# Editing a minibinder against a Hydrogenobaculum nucleoid-associated protein

The starting design is an 86-residue minibinder that lays two helices and their connecting loop against a nucleoid-associated protein from an unclassified Hydrogenobaculum.

Target sequence: MMKQLKSLELEYEKLKTELASKEHMLERAGITIKFDGLGNIKDFSISEDVSSKPIAEFKDDLKSLIEEYQDMVKENLTKAMKDRLLGSLPFGL

Starting design: MSMVEKIAENFFDVLGEIEDEGSPPAKDLQKSFIIIISAVGSGDPNAKKILKKEAKKLKKAIKEVKFTPKGPKKVQKVIKLVLSVN

This is the structural model for those sequences.
């Protein structure tokens, strides 16, 4: 139904606005990613000290951090969608 | 995917093609990665100037770093991305 479809679109925009208002930070081995709940990166910095590391260690640390960032964004989105779905259900249903 | 994520991913691929990771040219390439990511990822107002300087170093790295046969092409891809930053 068109009314229900428009309501879902409004809830999706509210979800995006809510997620975009949240800030998160991950740090590993001198590598920092700050991002919002949608995964928009606000800061991605690498300490100058990291240049002294073996390249192999740098690659492993960077890969681990990026994977953690991706997992956190996915988890935040999943949780927010679940919470809004449960909050939109009629009482007693 | 954000521009900084694209650059990080492609530059990560470049690091995988280095045959002598301890060499001075390889370490210079690592430093360029760090400078580029921080400039783009922090929204540095001087990023475009920094990226032009680093792109010249990446072009030099094609000749100086000992890569697998795939390395030079992957560096070219990173250069293209870096110079495309607004």
């Amino acid at each position: 139904m068109m009314k229900q479809l428009k309501s879902l679109e409004l809830e999706y925009e509210k979800l995006k606005t809510e997620l975009a208002s949240k800030e998160h930070m991950l740090e590993r081995a001198g590598i920092t990613i700050k991002f919002d709940g949608l995964g928009n990166i606000k800061d991605f910095s690498i300490s100058e000290d990291v240049s002294s590391k073996p390249i192999a260690e740098f690659k492993d640390d960077l890969k681990s951090l990026i994977e953690e960032y991706q997992d956190m964004v996915k988890e935040n989105l999943t949780k927010a969608m679940k919470d809004r779905l449960l909050g939109s259900l009629p009482f007693g249903l | 995917m954000s521009m900084v994520e694209k650059i990080a991913e492609n530059f990560f691929d470049v690091l995988g093609e280095i045959e002598d990771e301890g060499s001075p040219p390889a370490k210079d390439l690592q430093k360029s990665f760090i400078i580029i990511i921080s400039a783009v990822g922090s929204g540095d107002p001087n990023a475009k100037k920094i990226l032009k300087k680093e792109a010249k170093k990446l072009k030099k790295a094609i000749k100086e770093v000992k890569f697998t046969p795939k390395g030079p092409k992957k560096v070219q891809k990173v250069i293209k991305l870096v110079l495309s930053v607004n």

The binder's first helix runs along the target helix bearing Phe58, Lys59 and Leu62. Its loop meets target Ile55 and Ala56, and its second helix extends from target Ser51 to the strand carrying Phe44 and Ile46. However plausible, the structures and binding effects described here are computed, not measured.

Each candidate is built from, and compared with, the best design so far: the incumbent. Edited residues belong to the binder, and the partners they touch belong to the target.

## 1. Q30A and G41I

Gln30 touches Ser51 and Ile55 and hydrogen-bonds to the Lys53 backbone, while Gly41 bonds backbone to backbone with Phe44. Can alanine and isoleucine replace them?

Result: The calculation strongly disfavors the pair and yields no reliable pose. A lost hydrogen bond or crowding at the target strand could be responsible.

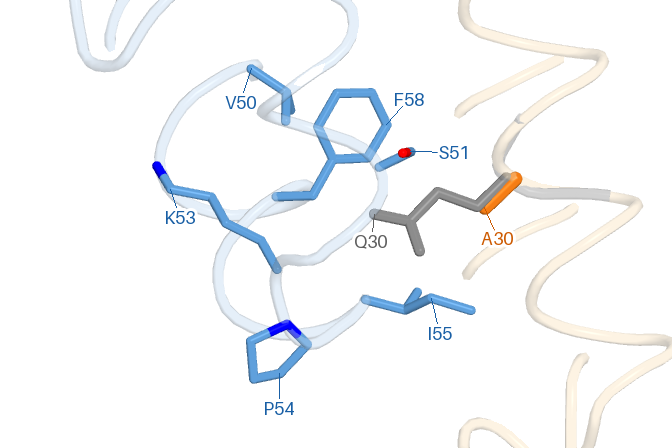
Q30A overlaid on the incumbent's pose, with the old side chain gray, the new one orange, and target residues including Ser51, Lys53 and Ile55 blue. Each close-up shows one of several predicted models, with close polar atoms joined by dashes; a bond that most other predictions lack is treated as absent in the text.

## 2. E21W and Q30E

In the loop, Glu21 rests against Ile55 and bonds to the Ala56 backbone. What if it becomes tryptophan while Gln30, the partner of Lys53, becomes glutamate?

Result: This candidate is heavily disfavored, and its placement is uncertain. Glutamate cannot donate a hydrogen bond to a backbone carbonyl as glutamine can, which may contribute.

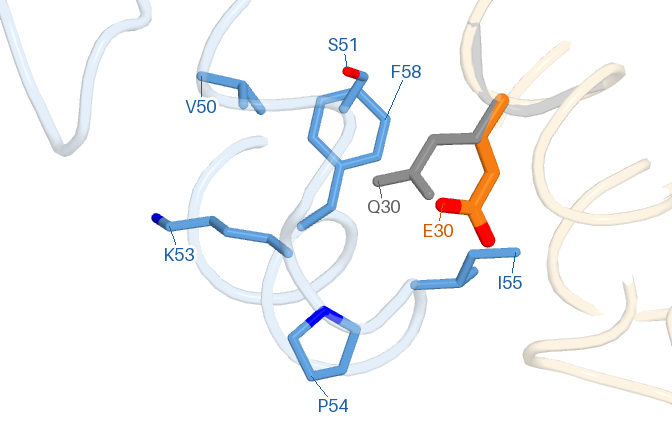
Q30E overlaid on the incumbent's pose, near target Ser51, Lys53 and Ile55.

## 3. F12S and A26V

Phe12, in the first helix, lies against Lys59, Leu62 and Lys63; Ala26, in the second, grazes Ile55. How do serine and valine fare?

Result: They are strongly disfavored, with no dependable pose. Small, polar serine probably covers this hydrophobic patch poorly, though valine may share the blame.

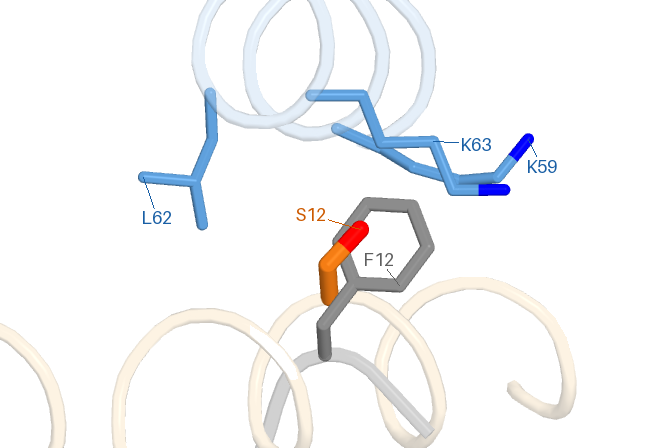
F12S beside target Lys59, Leu62 and Lys63.

## 4. F33L and S38N

On the second helix, Phe33 contacts Phe58 and Leu62, and Ser38 bonds to the Ile46 backbone. What do leucine and asparagine do here?

Result: The calculation favors them, and both edits carry forward. Leu33 has no persistent target contact, while Asn38 keeps the backbone bond and also nestles against Ile46. Binder Glu5 and Glu9 gain hydrogen bonds to target Gln70, and Glu5 leaves target Ile41. The helices may be settling into a better fit, but neither edit can be credited alone.

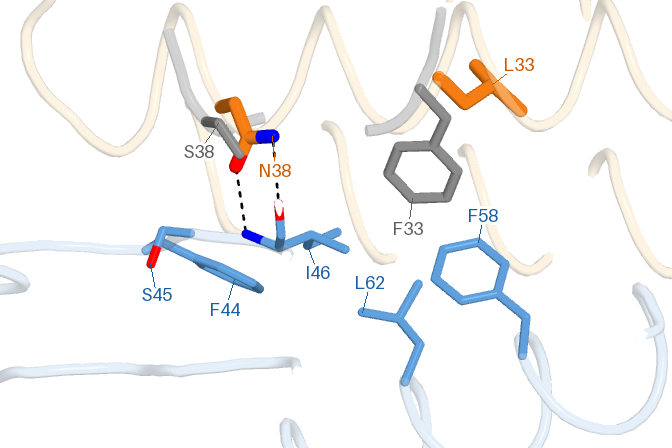
S38N and F33L with target Phe44, Ile46, Phe58 and Leu62.

## 5. I34V and N38V

Ile34 sits among Ile46, Val50, Ser51 and Phe58, and Asn38 holds the Ile46 backbone. Will valine serve at both?

Result: The edits are strongly disfavored, leaving the pose unresolved. Valine likely underfills the hollow at 34, and its side chain offers no hydrogen bond at 38.

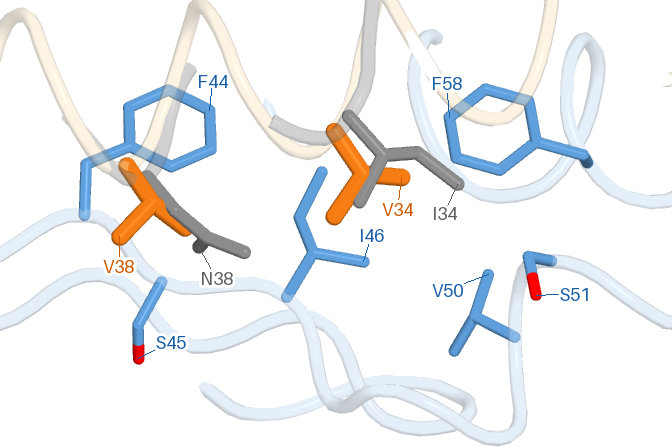
I34V and N38V overlaid on the incumbent's pose, near target Ile46, Val50 and Phe58.

## 6. L15M and K27A

Leu15 leans on Ile55, Phe58 and Lys59. Lys27 touches Ile55 and bonds to the backbones of Ser51 and Lys53. What happens with methionine and alanine?

Result: The calculation disfavors this by a wide margin. Met15 keeps the same partners, while Ala27 loses steady contact. Methionine's flexibility or alanine's short reach could matter; the contacts do not settle which.

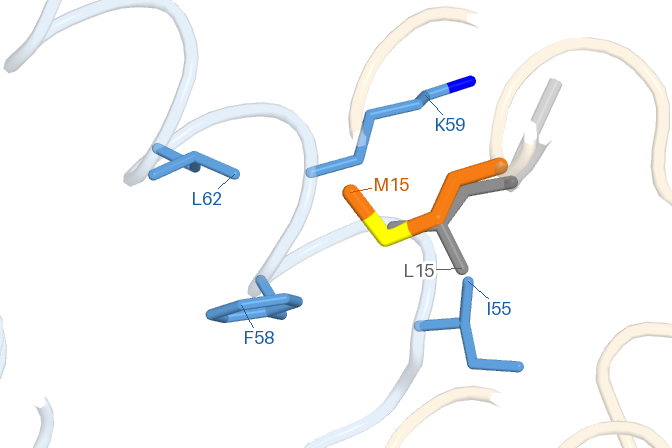
L15M among target Ile55, Phe58, Lys59 and Leu62.

## 7. Q30I and G41A

Gln30 now touches Phe58 as well as Ser51, Lys53 and Ile55, and Gly41 still bonds to Phe44. Do isoleucine and alanine suit these sites?

Result: The pair is heavily disfavored, and no trustworthy pose emerges. Isoleucine lacks glutamine's hydrogen-bonding amide, and even a methyl group at 41 may hold the backbones apart.

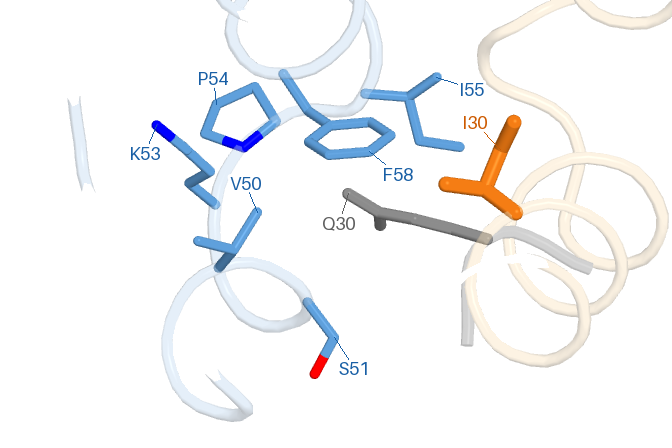
Q30I near target Ser51, Lys53, Ile55 and Phe58.

## 8. F12Q and N38Y

The incumbent's Phe12 lies along Lys59 and Lys63, and Asn38 engages Ile46. What about glutamine and tyrosine?

Result: Strongly disfavored, this candidate cannot be placed with confidence. Glutamine may be too polar for the lysines' hydrocarbon stems, or tyrosine too bulky beside the strand.

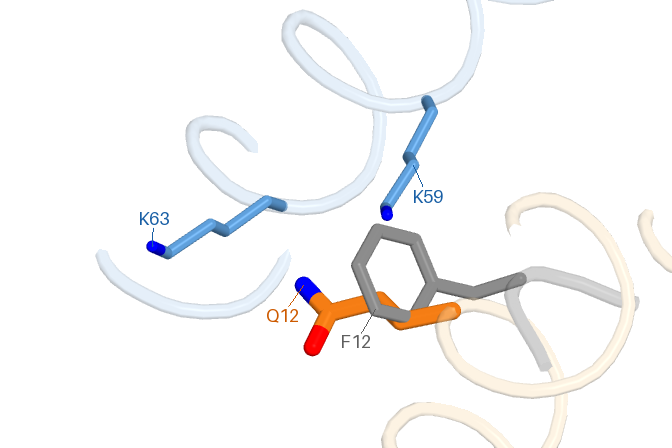
F12Q beside target Lys59 and Lys63.

## 9. A26L and S42H

Ala26 only brushes Ile55, as Ser42 does Asp43 and Phe44. What comes of enlarging both?

Result: The calculation strongly disfavors it. Leu26 meets Ile55, and His42 bonds to Asp43 and touches Ser45. Binder Lys27 switches a backbone bond from target Ser51 to Ser52, binder Gln30 gains one to Val50, and binder Glu21 loses its bond to Ala56. These contacts do not explain so large a drop.

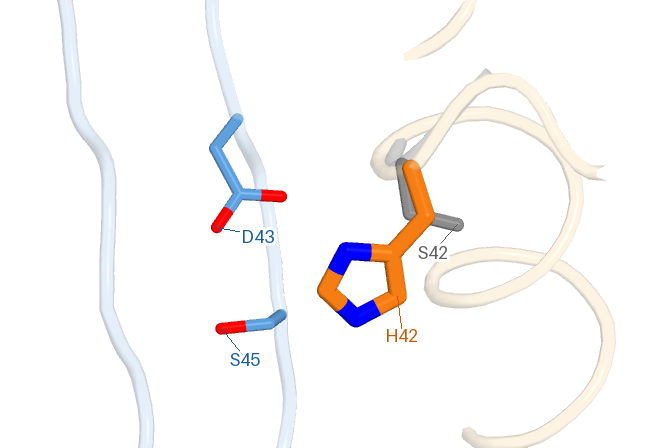
S42H with target Asp43 and Ser45.

## 10. A26K and G41N

Ala26 sits at the edge of Ile55, and Gly41 meets the Phe44 backbone. How are lysine and asparagine received?

Result: Together they are heavily disfavored, with no settled pose. One plausible cause is that the close backbone approach leaves no room for asparagine.

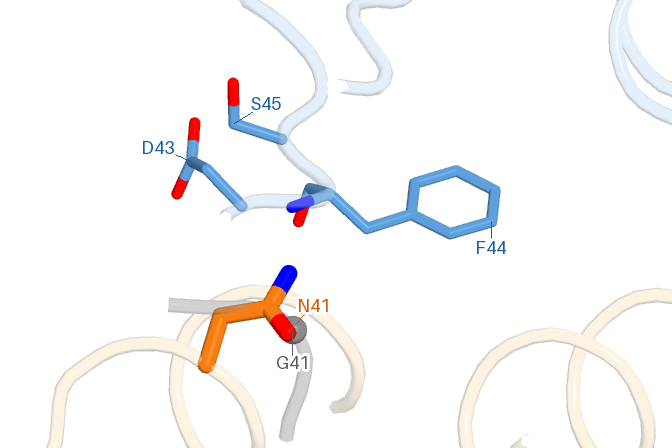
G41N overlaid on the incumbent's pose, near target Asp43, Phe44 and Ser45.

## 11. V4F and E21I

Val4, early in the first helix, contacts Ile41 and Phe44; Glu21 engages Ile55 and Ala56. Can phenylalanine and isoleucine take over?

Result: The calculation strongly disfavors both together and leaves the pose in doubt. The ring may overfill its site, and isoleucine removes the carboxylate at 21.

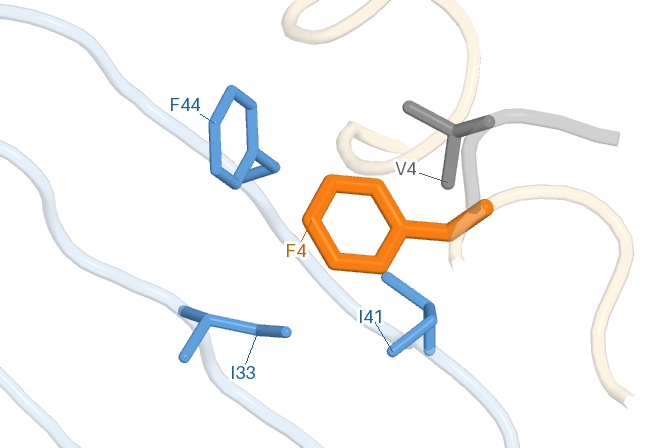
V4F near target Ile33, Ile41 and Phe44.

## 12. E21H and G41D

Glu21 and Gly41 bond to the target backbone at Ala56 and Phe44, respectively. What follows from histidine and aspartate?

Result: This candidate is disfavored by a large margin. His21 touches Ile55 and Ala56, Asp41 only skims target Ile41, and both hydrogen bonds disappear. Binder Gln30 also loses contact with Ser51. Aspartate may push the helix off the strand.

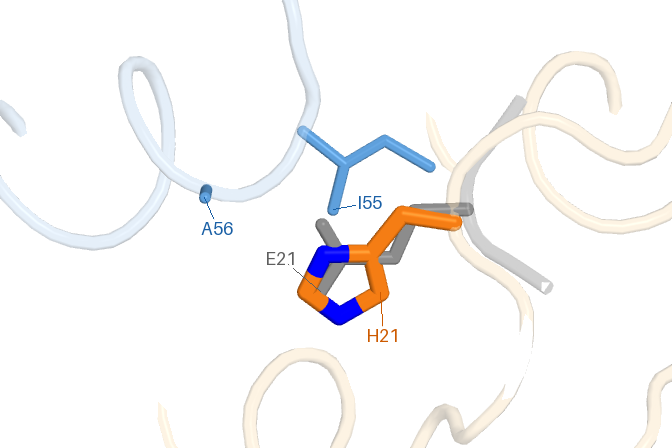
E21H beside target Ile55 and Ala56.

## 13. E21F and N38Y

Glu21 sits by Ile55 and Ala56, and Asn38 by Ile46. Do aromatic rings suit these positions?

Result: They are strongly disfavored, and the model finds no convincing placement. Both sites face target backbone, which probably suits compact polar groups better than rings.

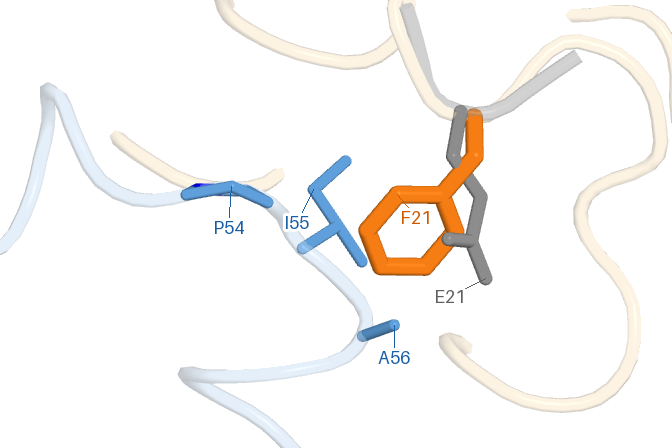
E21F overlaid on the incumbent's pose, near target Pro54, Ile55 and Ala56.

## 14. G16Q and E21M

Gly16, in the first helix, scarcely reaches Lys59, while Glu21 holds Ile55 and Ala56. What do glutamine and methionine bring?

Result: The calculation heavily disfavors them. Gln16 lies against Lys59 and bonds to it, but Met21 has no stable contact. Binder Glu19 gains Ala56 and a salt bridge to Lys59, binder Phe12 trades Lys59 for Leu62, and binder Val4 and Ala8 lose Ile41 and Phe44, respectively. The gains seem not to repay those losses.

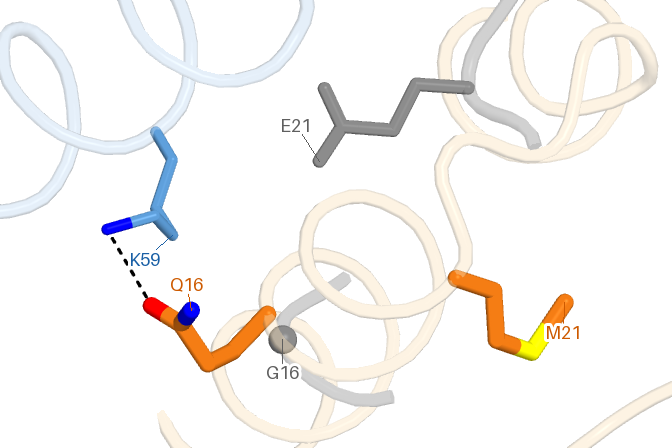
E21M and G16Q near target Lys59, with the old binder overlaid on the new pose.

## 15. L15W and G41W

Leu15 fits against Ile55, Phe58 and Lys59, and Gly41 against the Phe44 backbone. How does tryptophan do at both?

Result: It is strongly disfavored, with no reliable pose. The largest side chain likely crowds one or both sites.

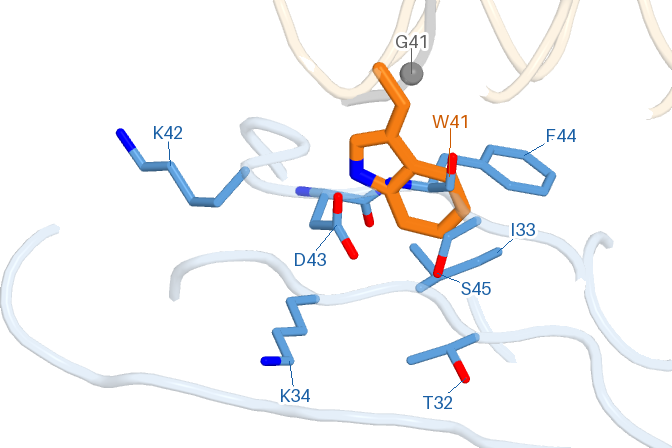
G41W overlaid on the incumbent's pose, near target Thr32 to Lys34 and Lys42 to Ser45.

## 16. V4I and F12V

Val4 touches Ile41 and Phe44, and Phe12 touches Lys59 and Lys63. Can isoleucine and valine stand in?

Result: The pair is favored by the calculation and becomes the incumbent. Ile4 keeps both partners, and Val12 meets Leu62 and Lys63. Binder Ala8 gains target Ile66, and binder Gln30 adds a bond to the Val50 backbone. Set beside the serine and glutamine candidates, this suggests that position 12 needs hydrophobicity more than a ring, though neither edit is isolated.

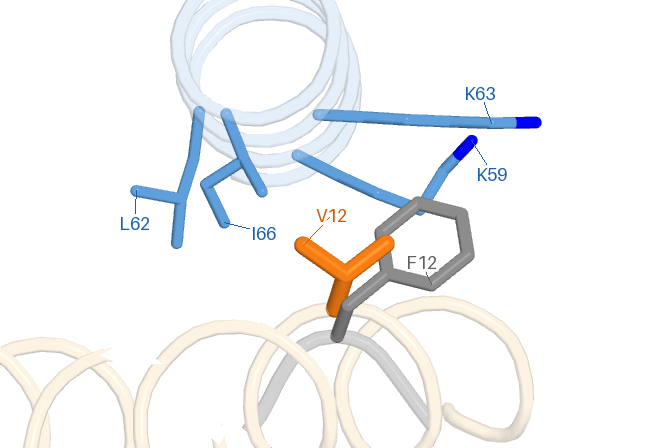
F12V among target Lys59, Leu62, Lys63 and Ile66.

## 17. E21D and K27Q

Glu21 now touches Ile55 without the Ala56 bond. Lys27 contacts Ile55 and bonds to the Ser51 and Lys53 backbones. What changes with aspartate and glutamine?

Result: The calculation is about indifferent, so the incumbent stays. Asp21 retains Ile55, which Gln27 only grazes. Lysine's hydrogen bonds appear dispensable here, and keeping a negative charge at 21, near the start of a target helix, may explain why aspartate is tolerated.

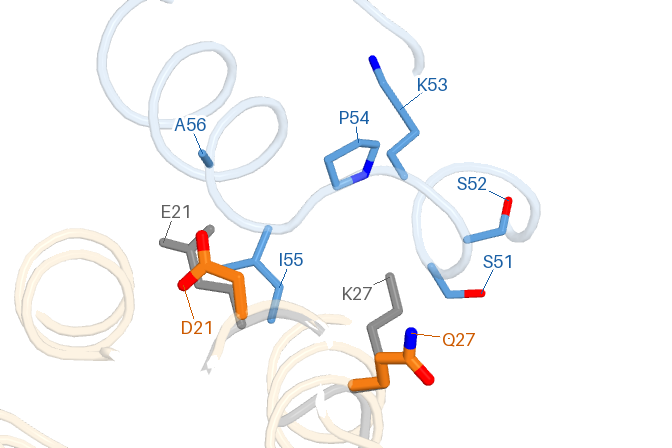
K27Q and E21D near target Ser51, Lys53, Ile55 and Ala56.

## What this target wants

The best design is candidate 16, carrying V4I, F12V, F33L and S38N. The calculation strongly favors it over the start, and its predicted interface is confident.

Final design: MSMIEKIAENFVDVLGEIEDEGSPPAKDLQKSLIIIINAVGSGDPNAKKILKKEAKKLKKAIKEVKFTPKGPKKVQKVIKLVLSVN

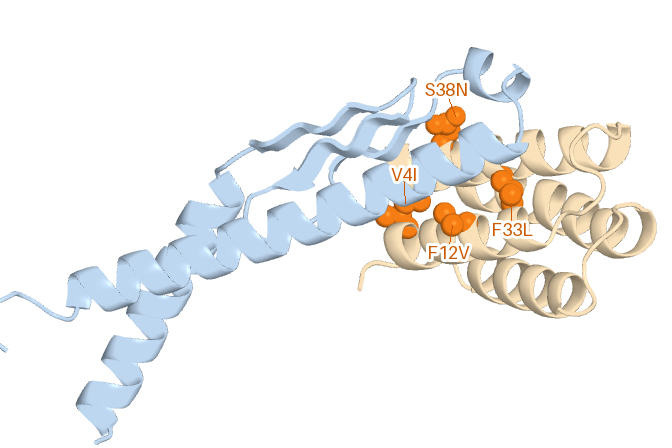
The final complex, with the target pale blue, the binder pale orange, and side chains that differ from the start as orange spheres.

Because edits came in pairs, preferences at single positions are inferences. The predictions favor moderately sized aliphatic side chains on the binder: Ile4 against target Ile41 and Phe44, Val12 against Leu62, Leu15 and Ile34 around Phe58, and Ile37 over Phe44 and Ile46.

They also favor polar groups that meet the target's exposed backbone. Binder Gln30 bonds to Val50 and Lys53, Asn38 to Ile46, and Gly41, free of a side chain, to Phe44. Binder Glu5 and Glu9 engage target Gln70, and an acidic residue appears to suit position 21.

The predictions argue against any side chain at binder position 41, polar residues at 12, losing the acid at 21 or the amides at 30 and 38, and new aromatic rings at snug sites. Extra contacts alone do not assure better predicted binding.